# Substitutions in a nanobody modelled against a DUF1934 protein

The target was the DUF1934 domain-containing protein from Eggerthia catenaformis.

Target sequence: MNKQIHYKAIFQNNQNQNKVEYCRIGNYEYQESLHHLSFDIEETPVHISYNEHQVKLVHGTSELNFKKDIEIANSYQTPYGNIEMISKIRNMKADDHKLHLIYDLYQDNHLITTVYLLVKFEDIHS

Starting nanobody, numbered sequentially rather than by an antibody scheme: DVQLVESGGGLVQPGGSLRLSCAASESIYVLDYFAWYRQGPGEQRELVAVILSERKTIYADSVKGRFTISRDNAKNMVYLLMSNLRPEDTAVYYCNRNGGEPWGQGTQVTVSS

Predicted complex (target, then binder):
Amino acid sequence: MNKQIHYKAIFQNNQNQNKVEYCRIGNYEYQESLHHLSFDIEETPVHISYNEHQVKLVHGTSELNFKKDIEIANSYQTPYGNIEMISKIRNMKADDHKLHLIYDLYQDNHLITTVYLLVKFEDIHS
Amino acid sequence: DVQLVESGGGLVQPGGSLRLSCAASESIYVLDYFAWYRQGPGEQRELVAVILSERKTIYADSVKGRFTISRDNAKNMVYLLMSNLRPEDTAVYYCNRNGGEPWGQGTQVTVSS
Repeated sequence: MNKQIHYKAIFQNNQNQNKVEYCRIGNYEYQESLHHLSFDIEETPVHISYNEHQVKLVHGTSELNFKKDIEIANSYQTPYGNIEMISKIRNMKADDHKLHLIYDLYQDNHLITTVYLLVKFEDIHS
Repeated sequence: DVQLVESGGGLVQPGGSLRLSCAASESIYVLDYFAWYRQGPGEQRELVAVILSERKTIYADSVKGRFTISRDNAKNMVYLLMSNLRPEDTAVYYCNRNGGEPWGQGTQVTVSS
């Protein structure tokens, strides 16, 4: 089912902040107790699956998994070796029209970035 | 399409330093990884350095301790700081995003006494 998707992310590291914002037409499905969103950001496919307990973020070939109240180890292969990151939810609000996720990524026990992600989606109007 | 534009090359004496830049035409994602390659005259393109994350980097043995790869996601930039340059570092240097196909024009580094 097609939806208008508003995607905003703020990537915060020690001294720097990178902000992105997109508005796209994408696909929405509710399946297996998960909300599924699919759209493109600058020719890169993005898939977001979530409910009130967990989130999966797929951006091109990379994948991050999140689960409420626990840290998740993510391993992601490249031609140069593995990237291993621990993902941790700071705060999450999720329902059938939005995902607001604040999360941390750690590598080797160091905080790499904190991300403030807001995804809203709504019916398309004429 | 994603475009990567290399710059900062030039002619330098042995022992000198240069900083190469790689400008991305679209936003750098936190999980993007970048590499610098180089190709000398009559040689195959070879790996120089990789940045897998802000804290995980890999270097070819021939450049360890002399070259530093870094990234600035807010500026859509990747850098290669080269110090203590040697004649064998003479090459066209290319940056690469996520192992992708489109190579840029590269930037020429010439180390000559």

All structures and binding outcomes described here were computed, and none was measured.

## Round 1: Y33R

In the modelled complex, the Y33R variant bound far less favorably than the parent sequence, which at this point was the starting design. The binder's Y33, in CDR1, had lain against target residues T78, P79 and Y80. With arginine, no reliable binding arrangement emerged, so there were no new contacts to inspect. A flexible, charged side chain was probably a poor replacement for a flat ring on this uncharged surface.

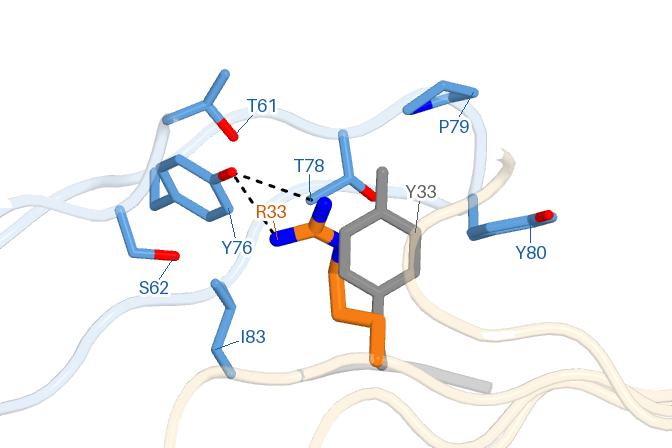
Y33R beside target residues T78, P79 and Y80, with the old side chain in gray, the new one in orange and the target's residues in blue. Throughout, dashed lines are the polar contacts of just the one model drawn; only those that persist from model to model count as bonds in the text.

## Round 2: L31E

With L31E, predicted binding got much worse. The CDR1 leucine had nestled among the target's S62, L64, Y76 and M85, while its backbone hydrogen-bonded to Y76. The glutamate variant could not be placed on the target with confidence. Burying a carboxylate among mostly hydrophobic residues strips away its water and offers little in return, a likely cause of the decline.

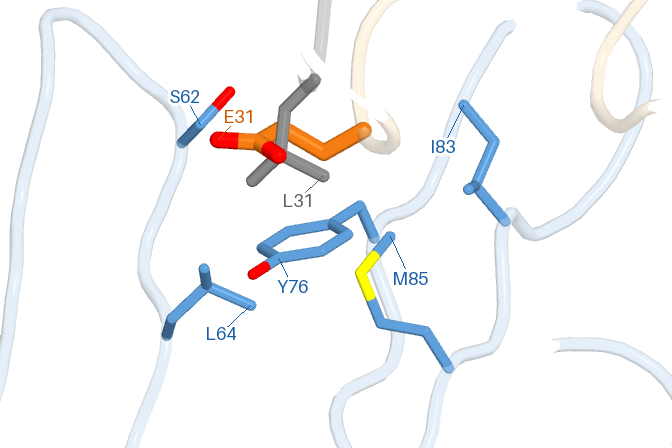
L31E among target residues S62, L64, Y76 and M85.

## Round 3: Y29V

Y29V was expected to weaken recognition of the target. The CDR1 tyrosine had touched both F11 and H59 on the target's strands, whereas valine reached only F11. The binder's L31 picked up contacts with target F11 and L105, but its D1 and E26 lost their hold on target E43 and E42. Valine kept the hydrophobic character but apparently lacked the reach of the ring.

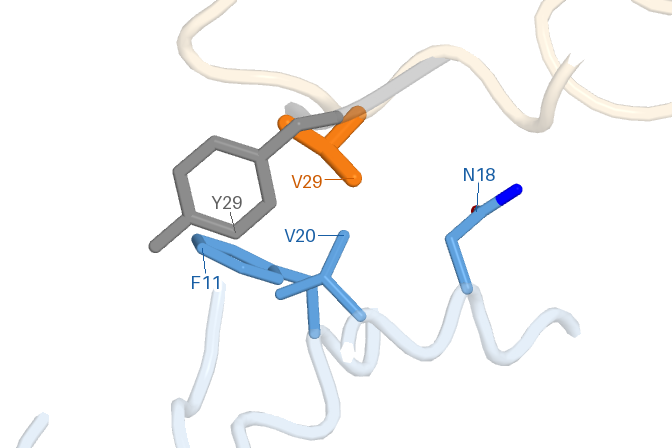
Y29V near target residues F11, N18 and V20, with the old binder laid onto the new pose.

## Round 4: S27R

Predicted affinity fell with S27R. The small CDR1 serine had only grazed the target's V20, Y22 and E42. Arginine settled against target F11, but the binder's Y29 and V30 both lost that residue, and the backbone hydrogen bond from binder L31 to target Y76 disappeared. The long side chain seemed to have gained its contact by displacing better-suited neighbors.

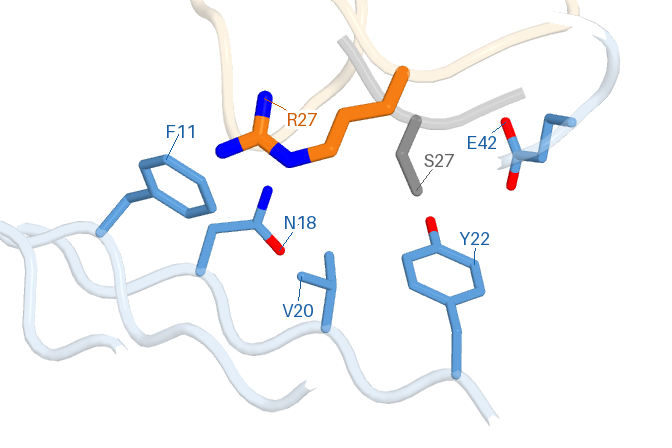
S27R with target residues F11, V20, Y22 and E42.

## Round 5: G99D

The G99D variant was modelled as binding less favorably than the parent sequence. Glycine at this CDR3 position had made no lasting contact, while aspartate leaned on the target's P79 and hydrogen-bonded to its Y80. Those additions alone did not explain the decline. One possibility was that holding a negative charge against this nonpolar loop cost more than the hydrogen bond repaid.

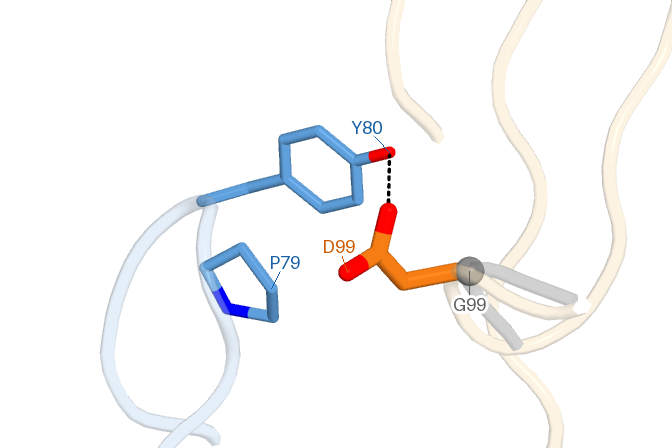
G99D next to target residues P79 and Y80.

## Round 6: Y29R

When it came to Y29R, computed binding got worse. Arginine kept the tyrosine's contact with target H59 and added a hydrogen bond to it, but it missed target F11, as did the binder's neighboring V30. Valine had retained only F11 and arginine only H59, which suggested that the broad aromatic ring suited this spot better than either.

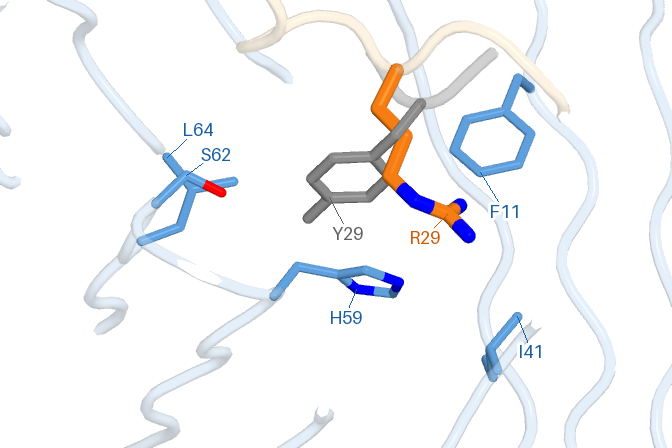
Y29R with target residues F11, H59, S62 and L64.

## Round 7: S27G

Recognition of the target was predicted to deteriorate with S27G. Glycine gave up the serine's light touch on target V20, Y22 and E42, and farther away the binder's framework Y37 stopped resting against target Y80. Glycine may have loosened CDR1. Since both enlarging and removing this side chain had hurt, a small polar residue looked like the better fit.

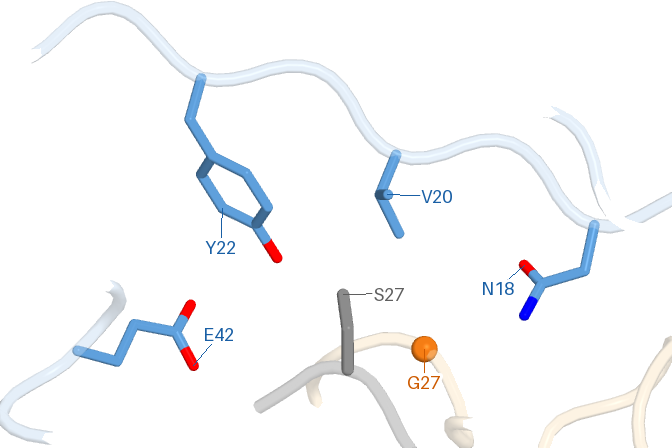
S27G near target residues V20, Y22 and E42.

## Round 8: I58G

I58G diminished the modelled affinity. The CDR2 isoleucine had been one of the binder side chains gathered around the target's Y80, along with Y33, A35, Y37, L47, V50 and L52. Glycine offered no steady contact, and binder L52 also came away from target T78. The substitution probably opened one wall of the hydrophobic cradle holding Y80.

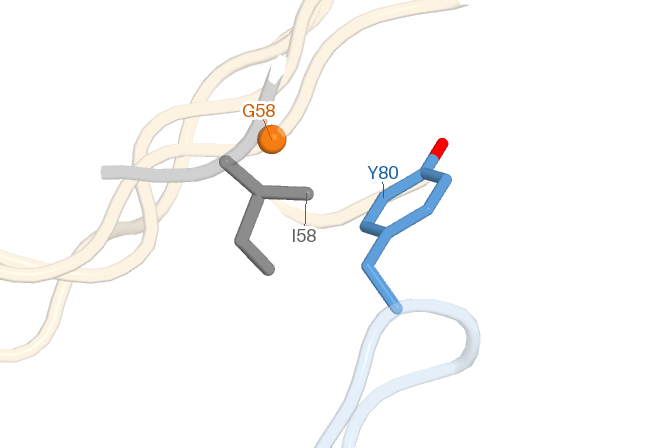
I58G beside target residue Y80.

## Round 9: I28R

In the computed complex, the I28R variant bound less well than the parent sequence. The CDR1 isoleucine had merely brushed target N18, whereas arginine formed a hydrogen bond to target Y22 and a salt bridge with target E42. However, the binder shifted on the target, losing the contacts of its D1 with E43, its E26 with E42 and its Y29 with F11. The new polar interactions apparently did not repay that rearrangement.

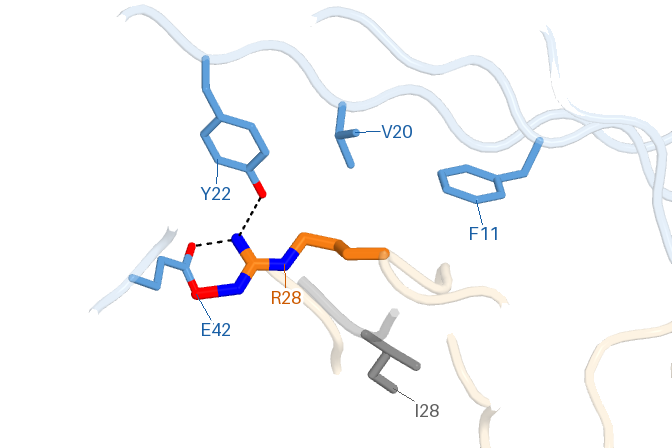
I28R with target residues F11, V20, Y22 and E42.

## Round 10: G99A

With G99A, predicted binding got better. Where the CDR3 glycine had made no steady contact, alanine's methyl group rested on the target's P79, and in CDR1 the binder's S27 gained a hydrogen bond to target Y22. Aspartate had reached P79 too, so the advantage plausibly lay in making that contact with a small, uncharged group. G99A was carried forward into the parent sequence.

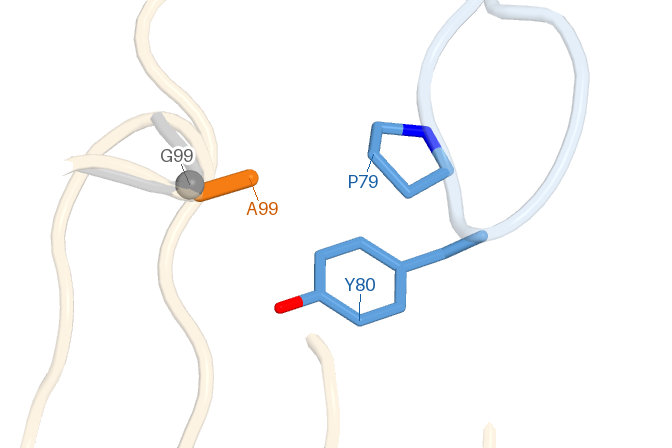
G99A next to target residues P79 and Y80.

## Round 11: L52P

L52P was expected to impair recognition severely. The CDR2 leucine had contacted target Y80 and I83, and proline kept only I83. Hydrogen bonds were also lost between binder K56 and the backbone of target N82, binder S27 and target Y22, and the backbone of binder L31 and target Y76. Proline restricts the backbone and has no amide hydrogen, so it may have distorted CDR2 as well as uncovering Y80.

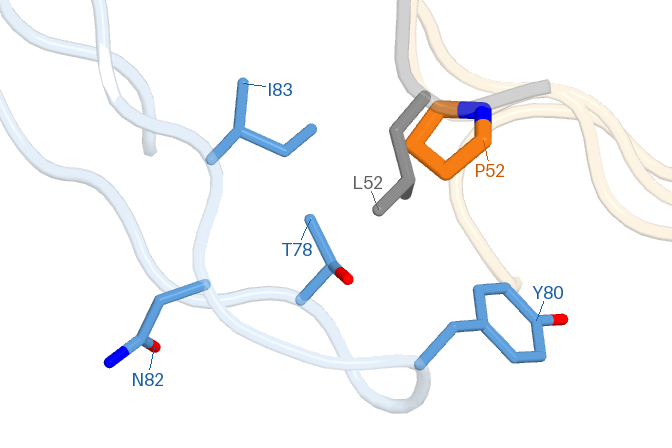
L52P among target residues T78, Y80, N82 and I83.

## Round 12: Y33N

Computed affinity dropped with Y33N. In the parent sequence, the tyrosine spanned target T78, P79, Y80 and I83, but asparagine touched only Y80. New contacts appeared elsewhere, including binder V30 with target T113 and binder A99 with target Y80, while the binder's E26 and S27 let go of target E42. A short amide probably could not replace the ring's wide nonpolar face.

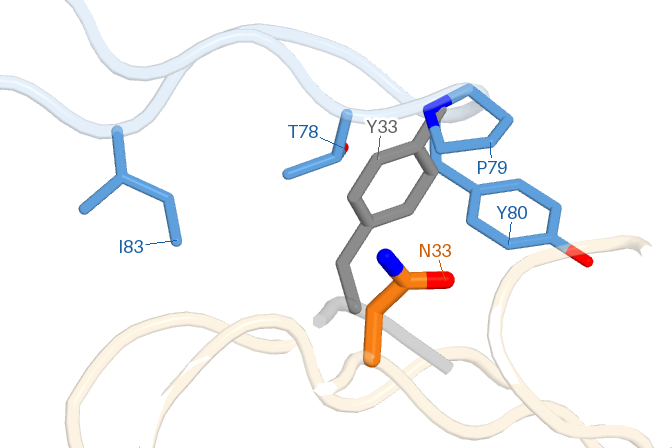
Y33N with target residues T78, P79, Y80 and I83.

## Round 13: V30I

The V30I variant was modelled as binding about as favorably as the parent sequence. Valine at this CDR1 position had met the target's F11 and L105, while isoleucine met only F11. The site appeared to tolerate a slightly larger branched hydrophobic residue without rewarding it, and the parent sequence kept valine.

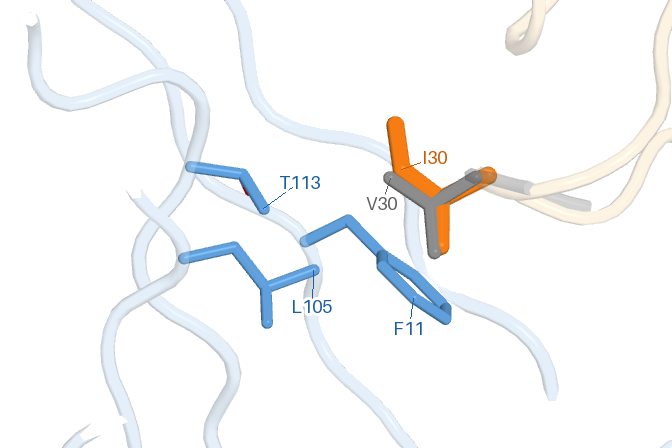
V30I near target residues F11, L105 and T113.

## Round 14: L31Y

As for L31Y, predicted binding got worse. Tyrosine stayed against target S62 and L64 and reached H59, to which it hydrogen-bonded, but it gave up leucine's contacts with target Y76 and M85. The binder's V30 also traded target F11 and L105 for T113. Taken with the glutamate result, this suggested a pocket suited to a medium-sized nonpolar side chain.

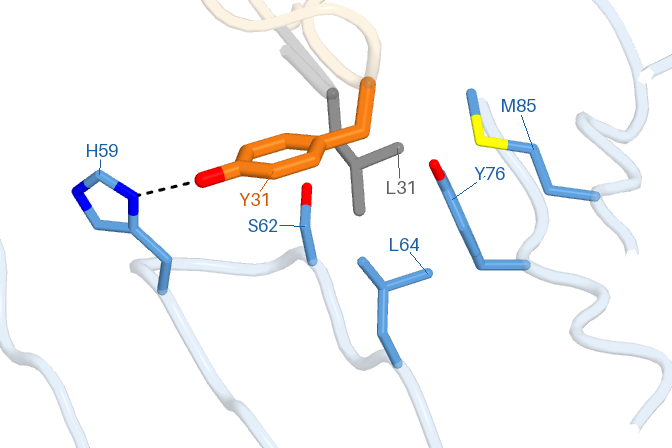
L31Y among target residues H59, S62, L64, Y76 and M85.

## Round 15: E26K

Recognition of the target was predicted to improve with E26K. The CDR1 glutamate had sat against the target's E42, bringing negative charges together. Lysine preserved that contact and formed a salt bridge with target E43, while the binder's S27 gained a hydrogen bond to E42. The likely benefit was turning repulsion into attraction at a position already facing this acidic loop. E26K joined G99A in the parent sequence.

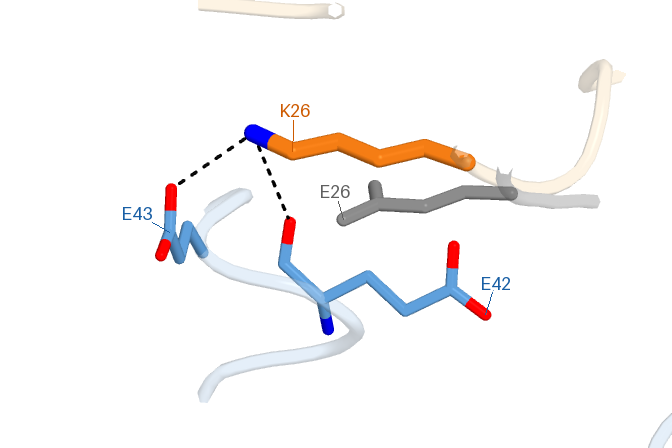
E26K beside target residues E42 and E43.

## Round 16: S53A

S53A raised the modelled affinity. The CDR2 serine had hydrogen-bonded to target Q107, whereas alanine lay against target I83. Q107 instead found partners in the backbone of binder L52 and E54, and E54 also made contact with target I112. Removing the hydroxyl seemed to let CDR2 seat more closely, with its main chain taking over the hydrogen bonding. The parent sequence now carried E26K/S53A/G99A.

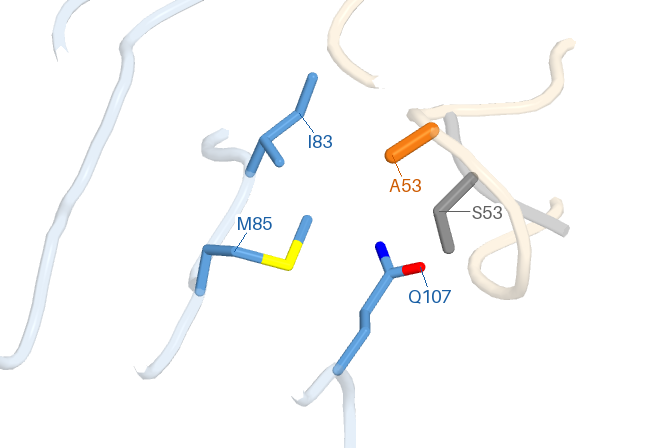
S53A with target residues I83, M85 and Q107.

## Round 17: A53T

In the modelled complex, the A53T variant bound less favorably than the parent sequence. Threonine left target I83 for M85 and Q107 and restored a side-chain hydrogen bond to Q107. The backbone bonds from binder L52 and E54 to Q107 vanished, as did E54's contact with target I112. With serine and threonine both trailing alanine, a hydroxyl here appeared to compete with a better backbone arrangement.

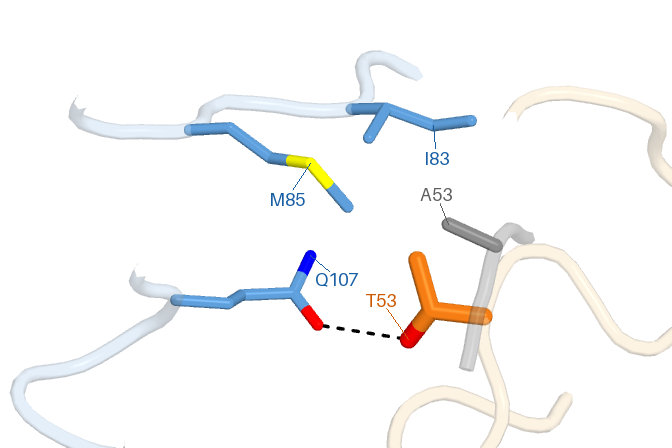
A53T with target residues I83, M85 and Q107.

## Round 18: Y33Q

With Y33Q, computed binding got far worse. The CDR1 tyrosine now covered target Y76, T78, P79, Y80 and I83, of which glutamine retained only T78 and Y80. Binder A99 gained target Y80, but binder L52 lost T78, A53 lost I83 and S27 lost its side-chain hydrogen bond to E42. Like the arginine and asparagine results, this pointed to a need for the ring, although the contacts did not explain why glutamine cost more than asparagine had in an earlier parent sequence.

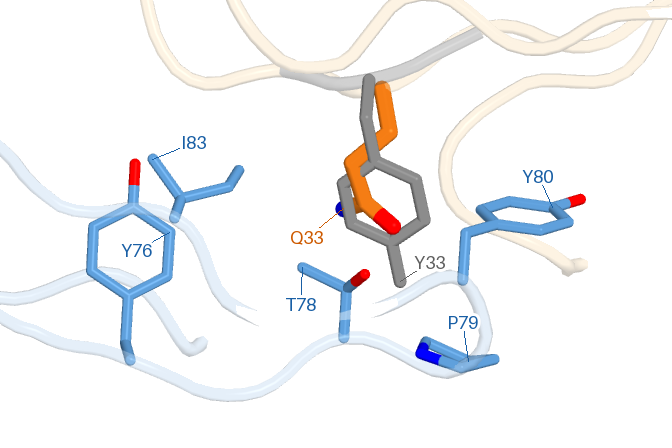
Y33Q with target residues Y76, T78, P79, Y80 and I83.

## Round 19: Y29S

Y29S was expected to weaken recognition sharply. The CDR1 tyrosine had rested on target H59, and serine made no lasting contact at all. The binder's V30 lost both target F11 and L105, which a new contact between binder L52 and target G81 did not offset. Every replacement for Y29 had cost V30 or the ring itself some contact, suggesting that the tyrosine both covered the target and helped position its neighbors.

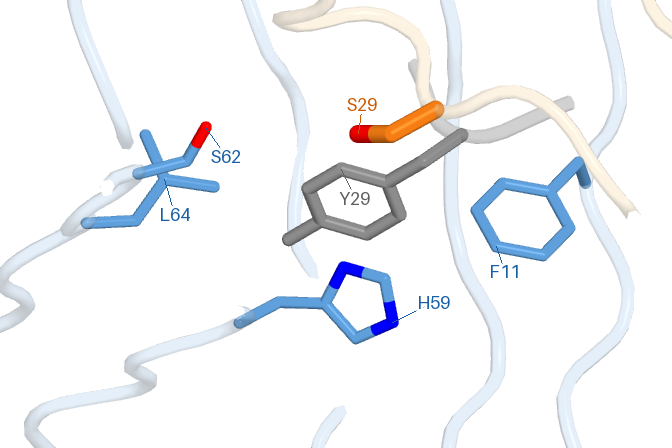
Y29S near target residues F11, H59, S62 and L64.

## The final design and what the target favored

The best design carried E26K/S53A/G99A. It was predicted to bind far better than the starting nanobody, and its interface was modelled with confidence.

Final sequence: DVQLVESGGGLVQPGGSLRLSCAASKSIYVLDYFAWYRQGPGEQRELVAVILAERKTIYADSVKGRFTISRDNAKNMVYLLMSNLRPEDTAVYYCNRNAGEPWGQGTQVTVSS

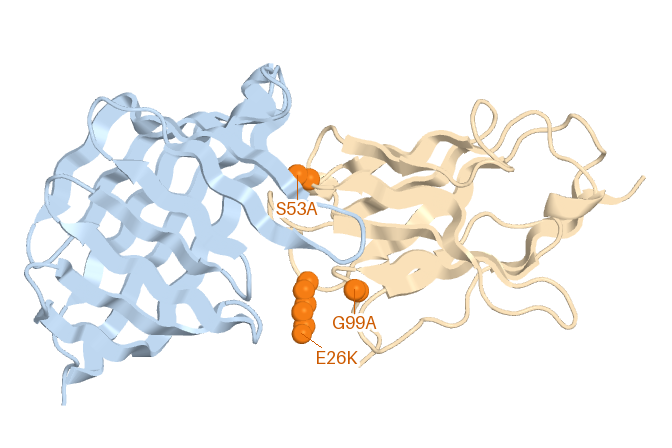
The whole final complex, with the target in pale blue, the binder in pale orange and the side chains changed by E26K/S53A/G99A as orange spheres.

The predictions favored a largely hydrophobic cradle around the target's Y80 and the neighboring T78, P79 and I83. On the binder, this meant an aromatic ring at 33, aliphatic side chains at 52 and 58, and a small nonpolar residue at 99. Binder A35, Y37, L47 and V50 completed the cradle but were never varied.

Along the target's strands, the models preferred the binder's tyrosine at 29 against H59, valine or isoleucine at 30 against F11, and leucine at 31 among S62, L64 and M85. At the polar margins, they favored lysine at binder position 26 facing target E42 and E43, serine at 27 bonding to target Y22 and E42, and alanine at 53, leaving target Q107 to the CDR2 backbone.

The predictions argued against charges at binder positions 31, 33 and 99, replacing either CDR1 tyrosine, a bulky ring at 31, arginine at 27 or 28, glycine at 27 or 58, proline at 52 and a hydroxyl at 53. Above all, they favored preserving the existing hydrophobic fit, since a new hydrogen bond or salt bridge seldom paid for disturbing it.